# Designing a minibinder against a Cytophagales DUF1573 protein

How do you grip a surface that mixes small nonpolar side chains with both kinds of charge? Burying the former helps, while stripping water from the latter is costly unless they find partners. Here that surface belongs to a DUF1573 domain-containing protein from Cytophagales. All structures and binding effects below are computed; nothing has been measured.

Target: MRLISSLFIISVFAFSCEQNGPSDKKETNPKTDTSAISASVIPADTANLPKFSFQESEFDFGQIKEGDVVKHTFKFTNTGKTNLVISDARGSCGCTIPSYPKEPIAPGAEGTIDVQFNSKNKTGVNQKFVSIVANTYPEVSSISIKATVEAKDASTGPLAH

Starting binder, 82 residues: SPKRRVRLFLLRDDDDPNMVYARLKITNPDGTERVYSFWASIEEAERILRRRVRDSEEGIRRVREAIEEIKNKKYVFVVFEI

Modelled complex:
Amino acid sequence: MRLISSLFIISVFAFSCEQNGPSDKKETNPKTDTSAISASVIPADTANLPKFSFQESEFDFGQIKEGDVVKHTFKFTNTGKTNLVISDARGSCGCTIPSYPKEPIAPGAEGTIDVQFNSKNKTGVNQKFVSIVANTYPEVSSISIKATVEAKDASTGPLAH
Amino acid sequence: SPKRRVRLFLLRDDDDPNMVYARLKITNPDGTERVYSFWASIEEAERILRRRVRDSEEGIRRVREAIEEIKNKKYVFVVFEI
């Protein structure tokens, strides 16, 4: 009975963490705790979270031919203080398929995001994004690829089947 | 009463702005999880997502907000309880 009362207090304090409508001025905007939060609004407990540090956040395949499948590997370091865990990575189209490490990445350790782009039916200038969901702040990080996809042969394109 | 935690990720398609990728992860109080992921139109995505949280007024409200938000963003990621 008394232990249940203590647990009830713990439950109240958990929701009391959000009671602070009047948190300090930079934290008075609880709606800004979504992934779009600017650098000037960083909750204090995020200082110990892992961080992506990519050597490059964008890669240009240059000119490729329609139907080519091209791949690039983005290298990153976990520059945070705790293990980095990637829970999902998704391209901005079905044509862009990322692959990511499933194991936790220790502080200071390196990891990779392998990105495949299928240029079938993508003639023209393409920029595609990969969104990476992780235990970082913000929870979603973005990298991108570019390609200029040349039609194989305009006279055989639609009529070739 | 214990609540379920919902993680909702929406990613708008670059080539068709009416299409989205959705990933909905629901974690029960006992730690068991259900994950739903799909491509659909924004309208269809809303219907599918609302159905998965239909027993919660907060869940329906948060899905509706995320669906409205994705119309003007490349992605939306939100966490809430139902």

Each variant mutates the incumbent, the best binder so far. Residues belong to the binder unless assigned to the target.

## Asp13Ala and Tyr21Gln

This variant is predicted to lose much of its affinity. In the incumbent, loop residue Asp13 rests against target Cys93, and Tyr21, on strand 2, lies against target Arg90. Both replacements are smaller and plausibly cover less surface, but the variant cannot be placed reliably enough to check.

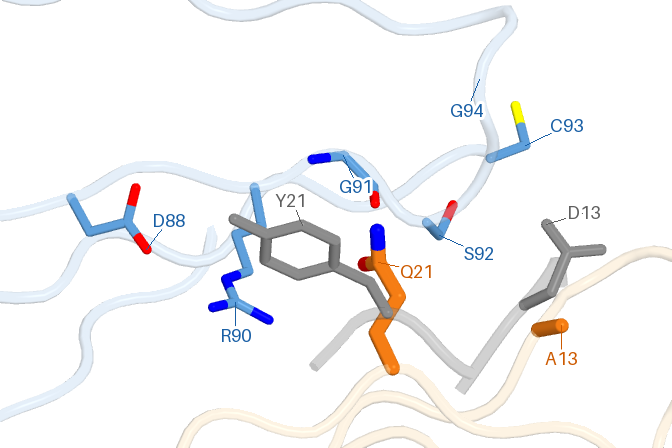
Tyr21Gln and Asp13Ala near target Asp88, Arg90 and Cys93, with old side chains gray, new ones orange and target residues blue. Throughout, dashed lines are the polar contacts of just the one model drawn; the text goes by what most predictions agree on, which may be fewer bonds.

## Leu11Met and Asp14Asn

In predicted binding, this pair is a big step backward. Leu11, on strand 1, contacts target Arg90 and Ser92, while loop residue Asp14 hydrogen-bonds to that serine and sits against target Lys128. No dependable pose emerges; the lost charge or methionine's extra flexibility could be responsible.

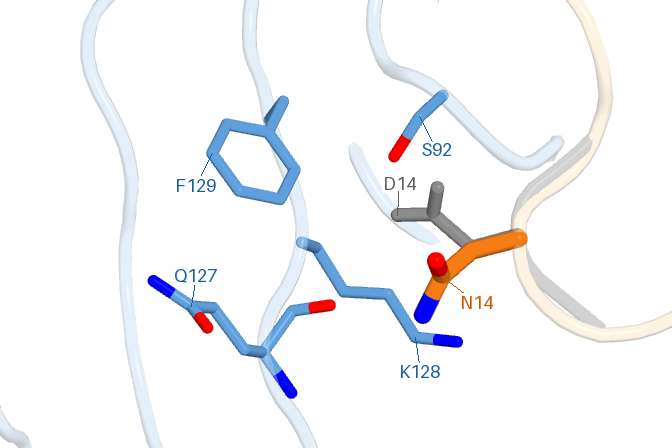
Asp14Asn, overlaid on the earlier pose, near target Ser92 and Lys128.

## Phe9Ile, Asp14Ser, Asp15His and Lys74Glu

If tested, this variant is expected to finish far behind the incumbent. Its placement is uncertain. It removes Phe9's ring from target Ser131, Val133 and Val140, and reverses a charge beside target Phe129. It also drops two loop carboxylates, including Asp15's salt bridges to target Lys122 and Lys128, so blame cannot be apportioned.

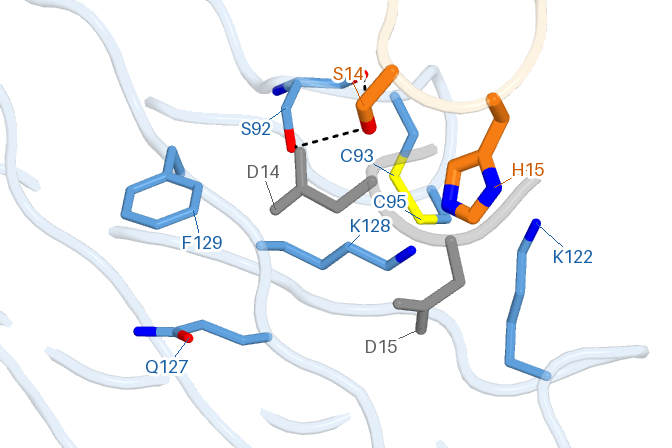
Asp14Ser and Asp15His near target Ser92, Lys122 and Lys128.

## Leu11Phe, Asp15Glu, Tyr75His and Phe77Met

The predicted effect on affinity is strongly detrimental. On strand 4, Tyr75 and Phe77 originally cover target Val140, with Phe77 also reaching target Glu139. Glu15 keeps its charge but is longer, and Phe11 adds bulk. With no trustworthy pose, any could be at fault.

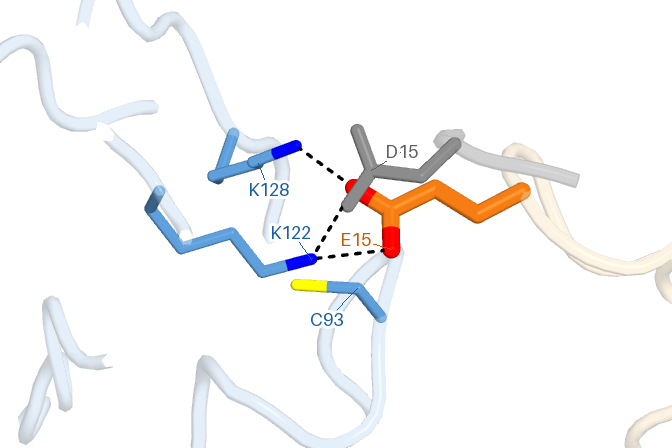
Asp15Glu near target Cys93, Lys122 and Lys128.

## Asp14Glu, Asp15Glu, Lys74Ile and Phe77His

Affinity probably sinks far below the incumbent's, and the binding mode is unresolved. Both loop charges survive, so preserving those is apparently not enough. Their extra reach, the loss of Lys74 beside target Phe129, or polar histidine beside target Val140 might matter.

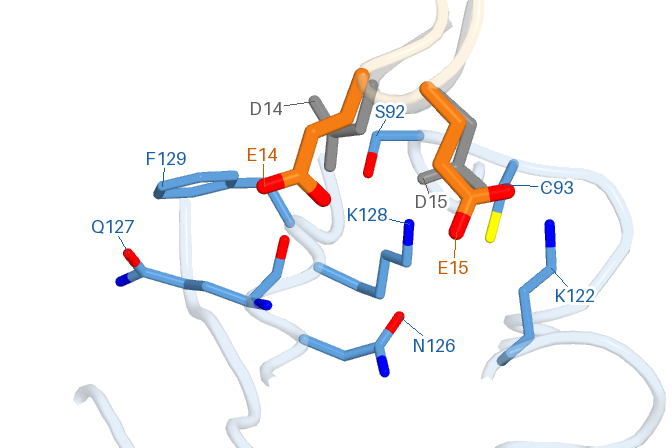
Asp14Glu and Asp15Glu, overlaid on the earlier pose, near target Ser92, Lys122 and Lys128.

## Val79Ala

This variant is predicted to roughly keep the incumbent's affinity. Neither residue at this strand 4 position contacts the target consistently, which may explain the tolerance. The modelled pose differs, however, and the starting design remains the incumbent.

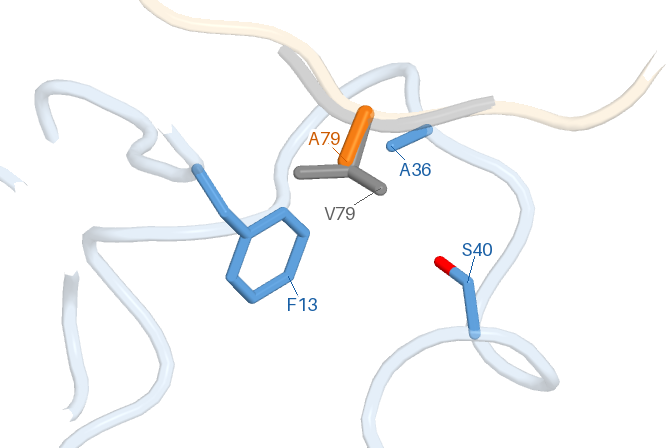
Val79Ala near target Ala36 and Ser40, with the old binder overlaid on the new pose.

## Phe9His and Tyr21Arg

For modelled binding, this pair is neither a gain nor a loss. In a shifted pose, His9 leaves target Val140, keeps target Val133 and hydrogen-bonds to target Ser131. Both new residues make backbone hydrogen bonds with target Arg90, and Arg21 meets target Cys93. Arg23, though, now crowds target Arg90, and repulsion may offset the new bonds. Neither mutation is kept.

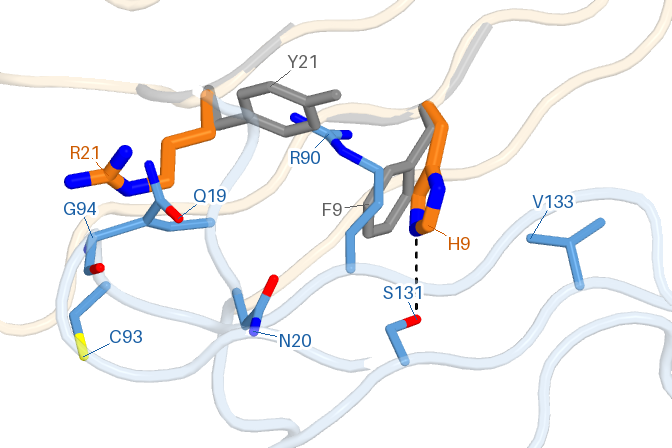
Phe9His and Tyr21Arg near target Arg90, Cys93, Ser131 and Val133, with the old binder overlaid on the new pose.

## Asp14Arg and Tyr75Pro

In a test, this variant should trail the incumbent badly. No credible pose is found, but there are two chemical suspects. Arginine brings positive charge to a position beside target Lys128, and proline removes a backbone NH from strand 4.

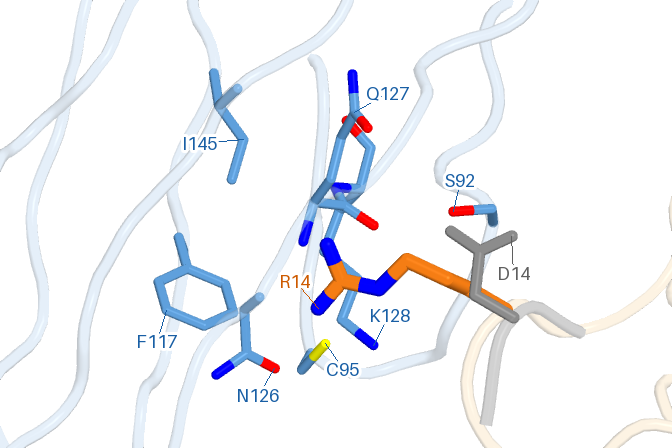
Asp14Arg, overlaid on the earlier pose, near target Ser92 and Lys128.

## Lys25Arg, Lys73Arg, Lys74Tyr and Tyr75Val

The expected effect on affinity is beneficial, and all four carry forward. Position 74 leaves target Phe129, and position 75 trades target Val140 for a light touch on target Ser131. Arg25 grazes target Ser87, while Arg73 has no lasting partner. As the pose shifts, Asp14 forms a salt bridge with target Lys128, a plausible benefit that no single mutation can claim.

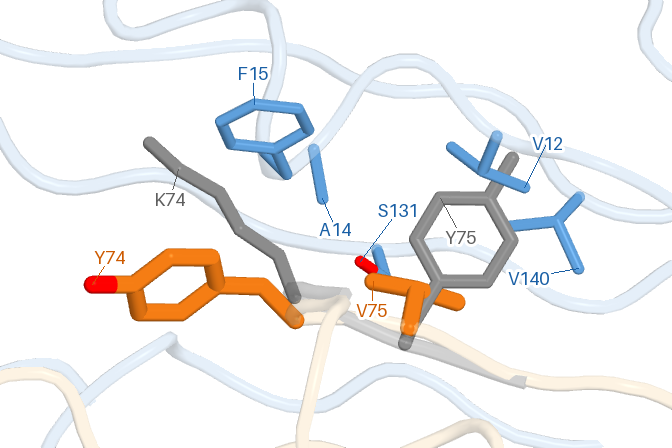
Tyr75Val and Lys74Tyr near target Ser131 and Val140, with the old binder overlaid on the new pose.

## Asp14Glu, Tyr21Trp, Ser37Pro and Tyr74Gly

Affinity probably falls below the incumbent's. Glu14 preserves the bonds to target Ser92 and Lys128. Trp21 stays against target Arg90 but loses the hydrogen bond that Tyr21 by now makes to target Asp88. That may be the cost, though proline in strand 3 or glycine in the loop could disturb the binder without touching the target.

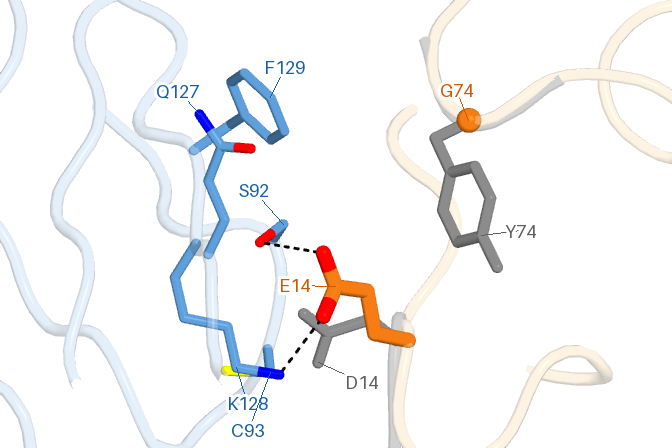
Asp14Glu and Tyr74Gly, with target Ser92 and Lys128 drawn and the old binder overlaid on the new pose.

## Asp13Glu and Glu69Tyr

This variant is predicted to gain affinity and becomes the incumbent. Asp13 only skims target residues 92 to 94, whereas the longer glutamate settles against target Cys93. On helix 2, Tyr69 meets target Ile37 where Glu69 had no steady partner. Either added contact could help in the adjusted pose.

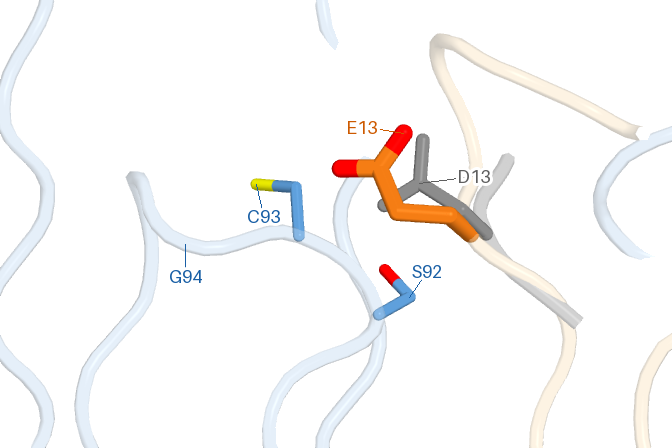
Asp13Glu near target Ser92, Cys93 and Gly94.

## Glu65Leu, Arg73Gln, Val75Thr and Val79Leu

In terms of predicted binding, this set is a major setback. Position 75 loses its current contact with target Thr34, position 79 loosens against target Ser40, and Tyr74 loses a recently acquired contact with target Lys31. Gln73 only brushes target Phe8, and Leu65 finds no partner. This flank appears to fit less snugly.

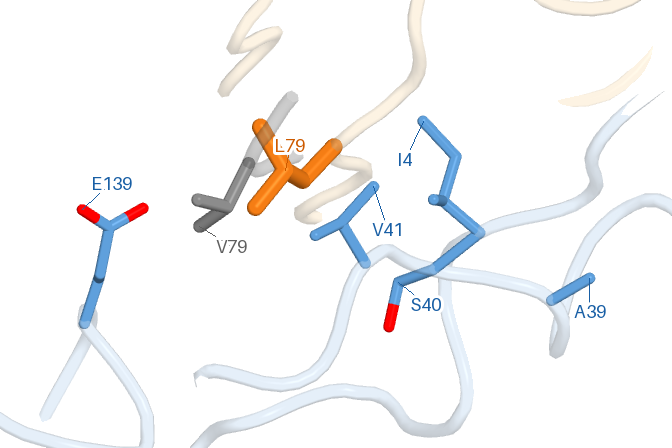
Val79Leu near target Ala39, Ser40 and Val41.

## Arg23Asn

If tested, Arg23Asn is expected to come out ahead, so it is kept. On strand 2, a salt bridge to target Asp88 becomes a hydrogen bond, and the shifted pose brings Trp39 against target Arg90. A short, neutral amide may suit this spot because it engages the acid without placing positive charge near that arginine.

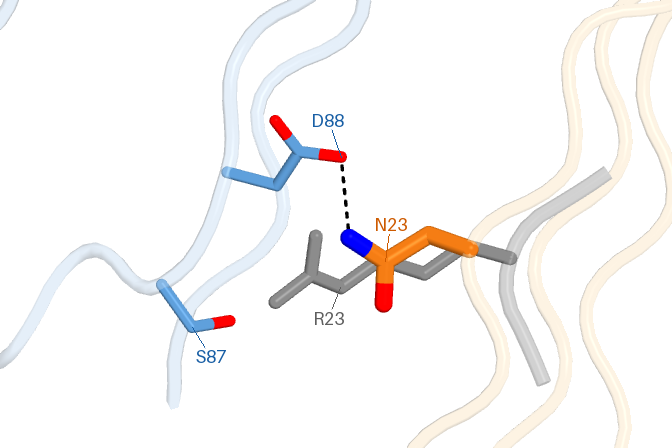
Arg23Asn near target Ser87 and Asp88.

## Glu57Pro

Little effect on affinity is expected, and the incumbent stays. This helix 2 position has no steady target contact either way. The shifted pose loses Glu13 against target Cys93 and Trp39 against target Arg90, suggesting neither contact is essential.

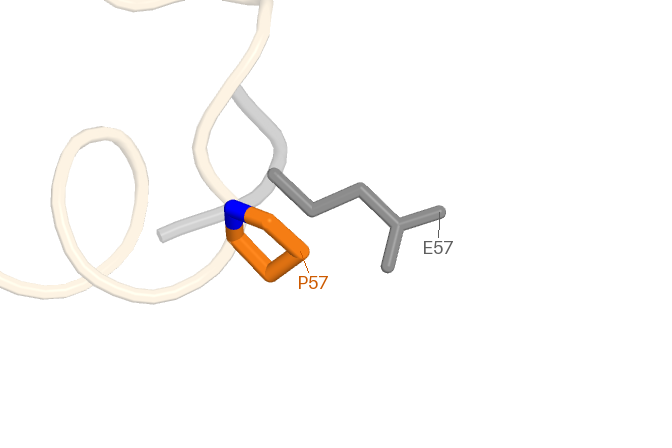
Glu57Pro, with no target residue close enough to draw.

## Ser37Lys, Arg51Glu, Val79Ala and Glu81Asp

Affinity probably rises above the incumbent's, and all four are adopted. Lys37 reaches lightly toward target Asp88 and Tyr100, and Phe9 gains contact with target Val140. Yet position 79 loses a backbone hydrogen bond to target Ser40, Glu13 leaves target Cys93, and Glu51 and Asp81 have no steady partners. The contacts do not clearly explain the gain.

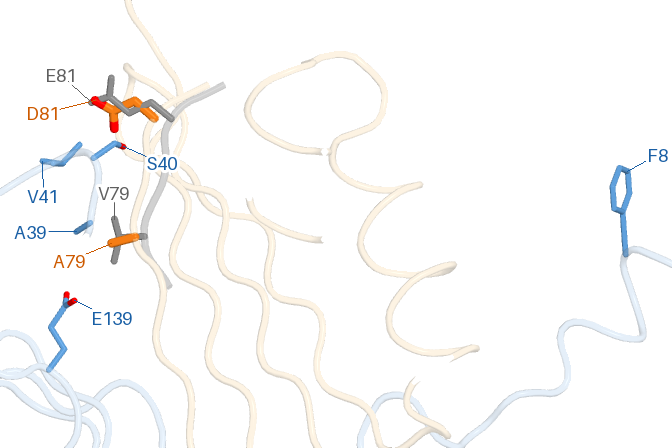
Val79Ala and Glu81Asp near target Ala39, Ser40 and Glu139.

## Arg25Gln, Lys37Asp, Phe38Lys and Arg73Leu

This variant is predicted to lose affinity sharply. Positions 25 and 37 give up their light contacts with target Ser87, Asp88 and Tyr100. Leu73 swaps a graze of target Ala36 for contact with target Ile10, and Glu13 regains target Cys93. Asp37 might be repelled by target Asp88, or losing Phe38 might weaken the fold.

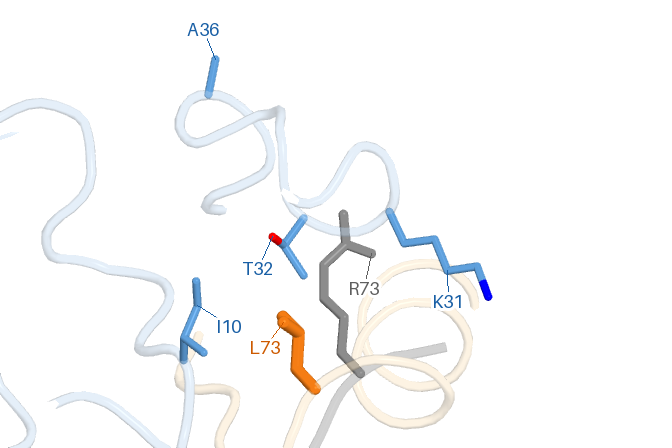
Arg73Leu near target Ile10, Lys31 and Ala36.

## What the target asks of a binder

The best design is the one completed by Ser37Lys, Arg51Glu, Val79Ala and Glu81Asp. It has a confidently modelled interface and is predicted to bind far better than the start.

Final binder: SPKRRVRLFLLREDDDPNMVYANLRITNPDGTERVYKFWASIEEAERILRERVRDSEEGIRRVREAIEYIKNRYVVFVAFDI

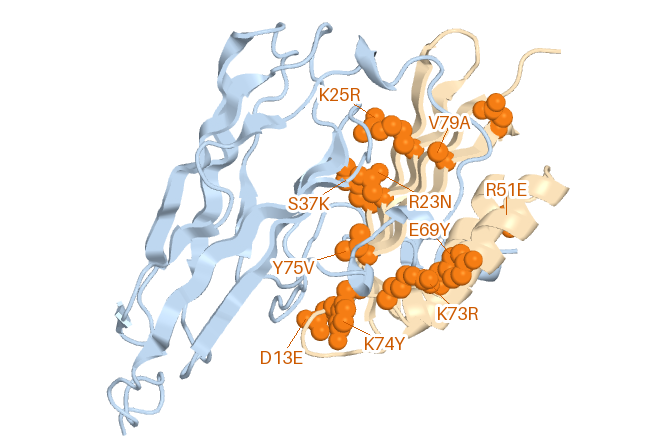
The final complex, with the target pale blue, the binder pale orange and side chains that differ from the start as orange spheres.

The predictions favor aromatic cover from Phe9 and Phe77 over target Val133 and Val140, although histidine at 9 is tolerated alongside Arg21. Leu11 supplies nonpolar contact with target Arg90 and Ser92, and Tyr74 rests against target Lys31.

They also favor an acidic loop, with Asp14 pairing with target Lys128, Asp15 with target Lys122, and the backbone at 14 bonding to target Ser92. At target Asp88 they prefer neutral hydrogen-bond donors: Tyr21, which also covers target Arg90, and Asn23, the only gain traced to a single mutation.

Avoid removing or reversing the loop's negative charges, or bringing the charge at 23 close to target Arg90. Be wary, too, of proline in strands and acid at 37. These warnings are inferences, since each comes from variants carrying several mutations.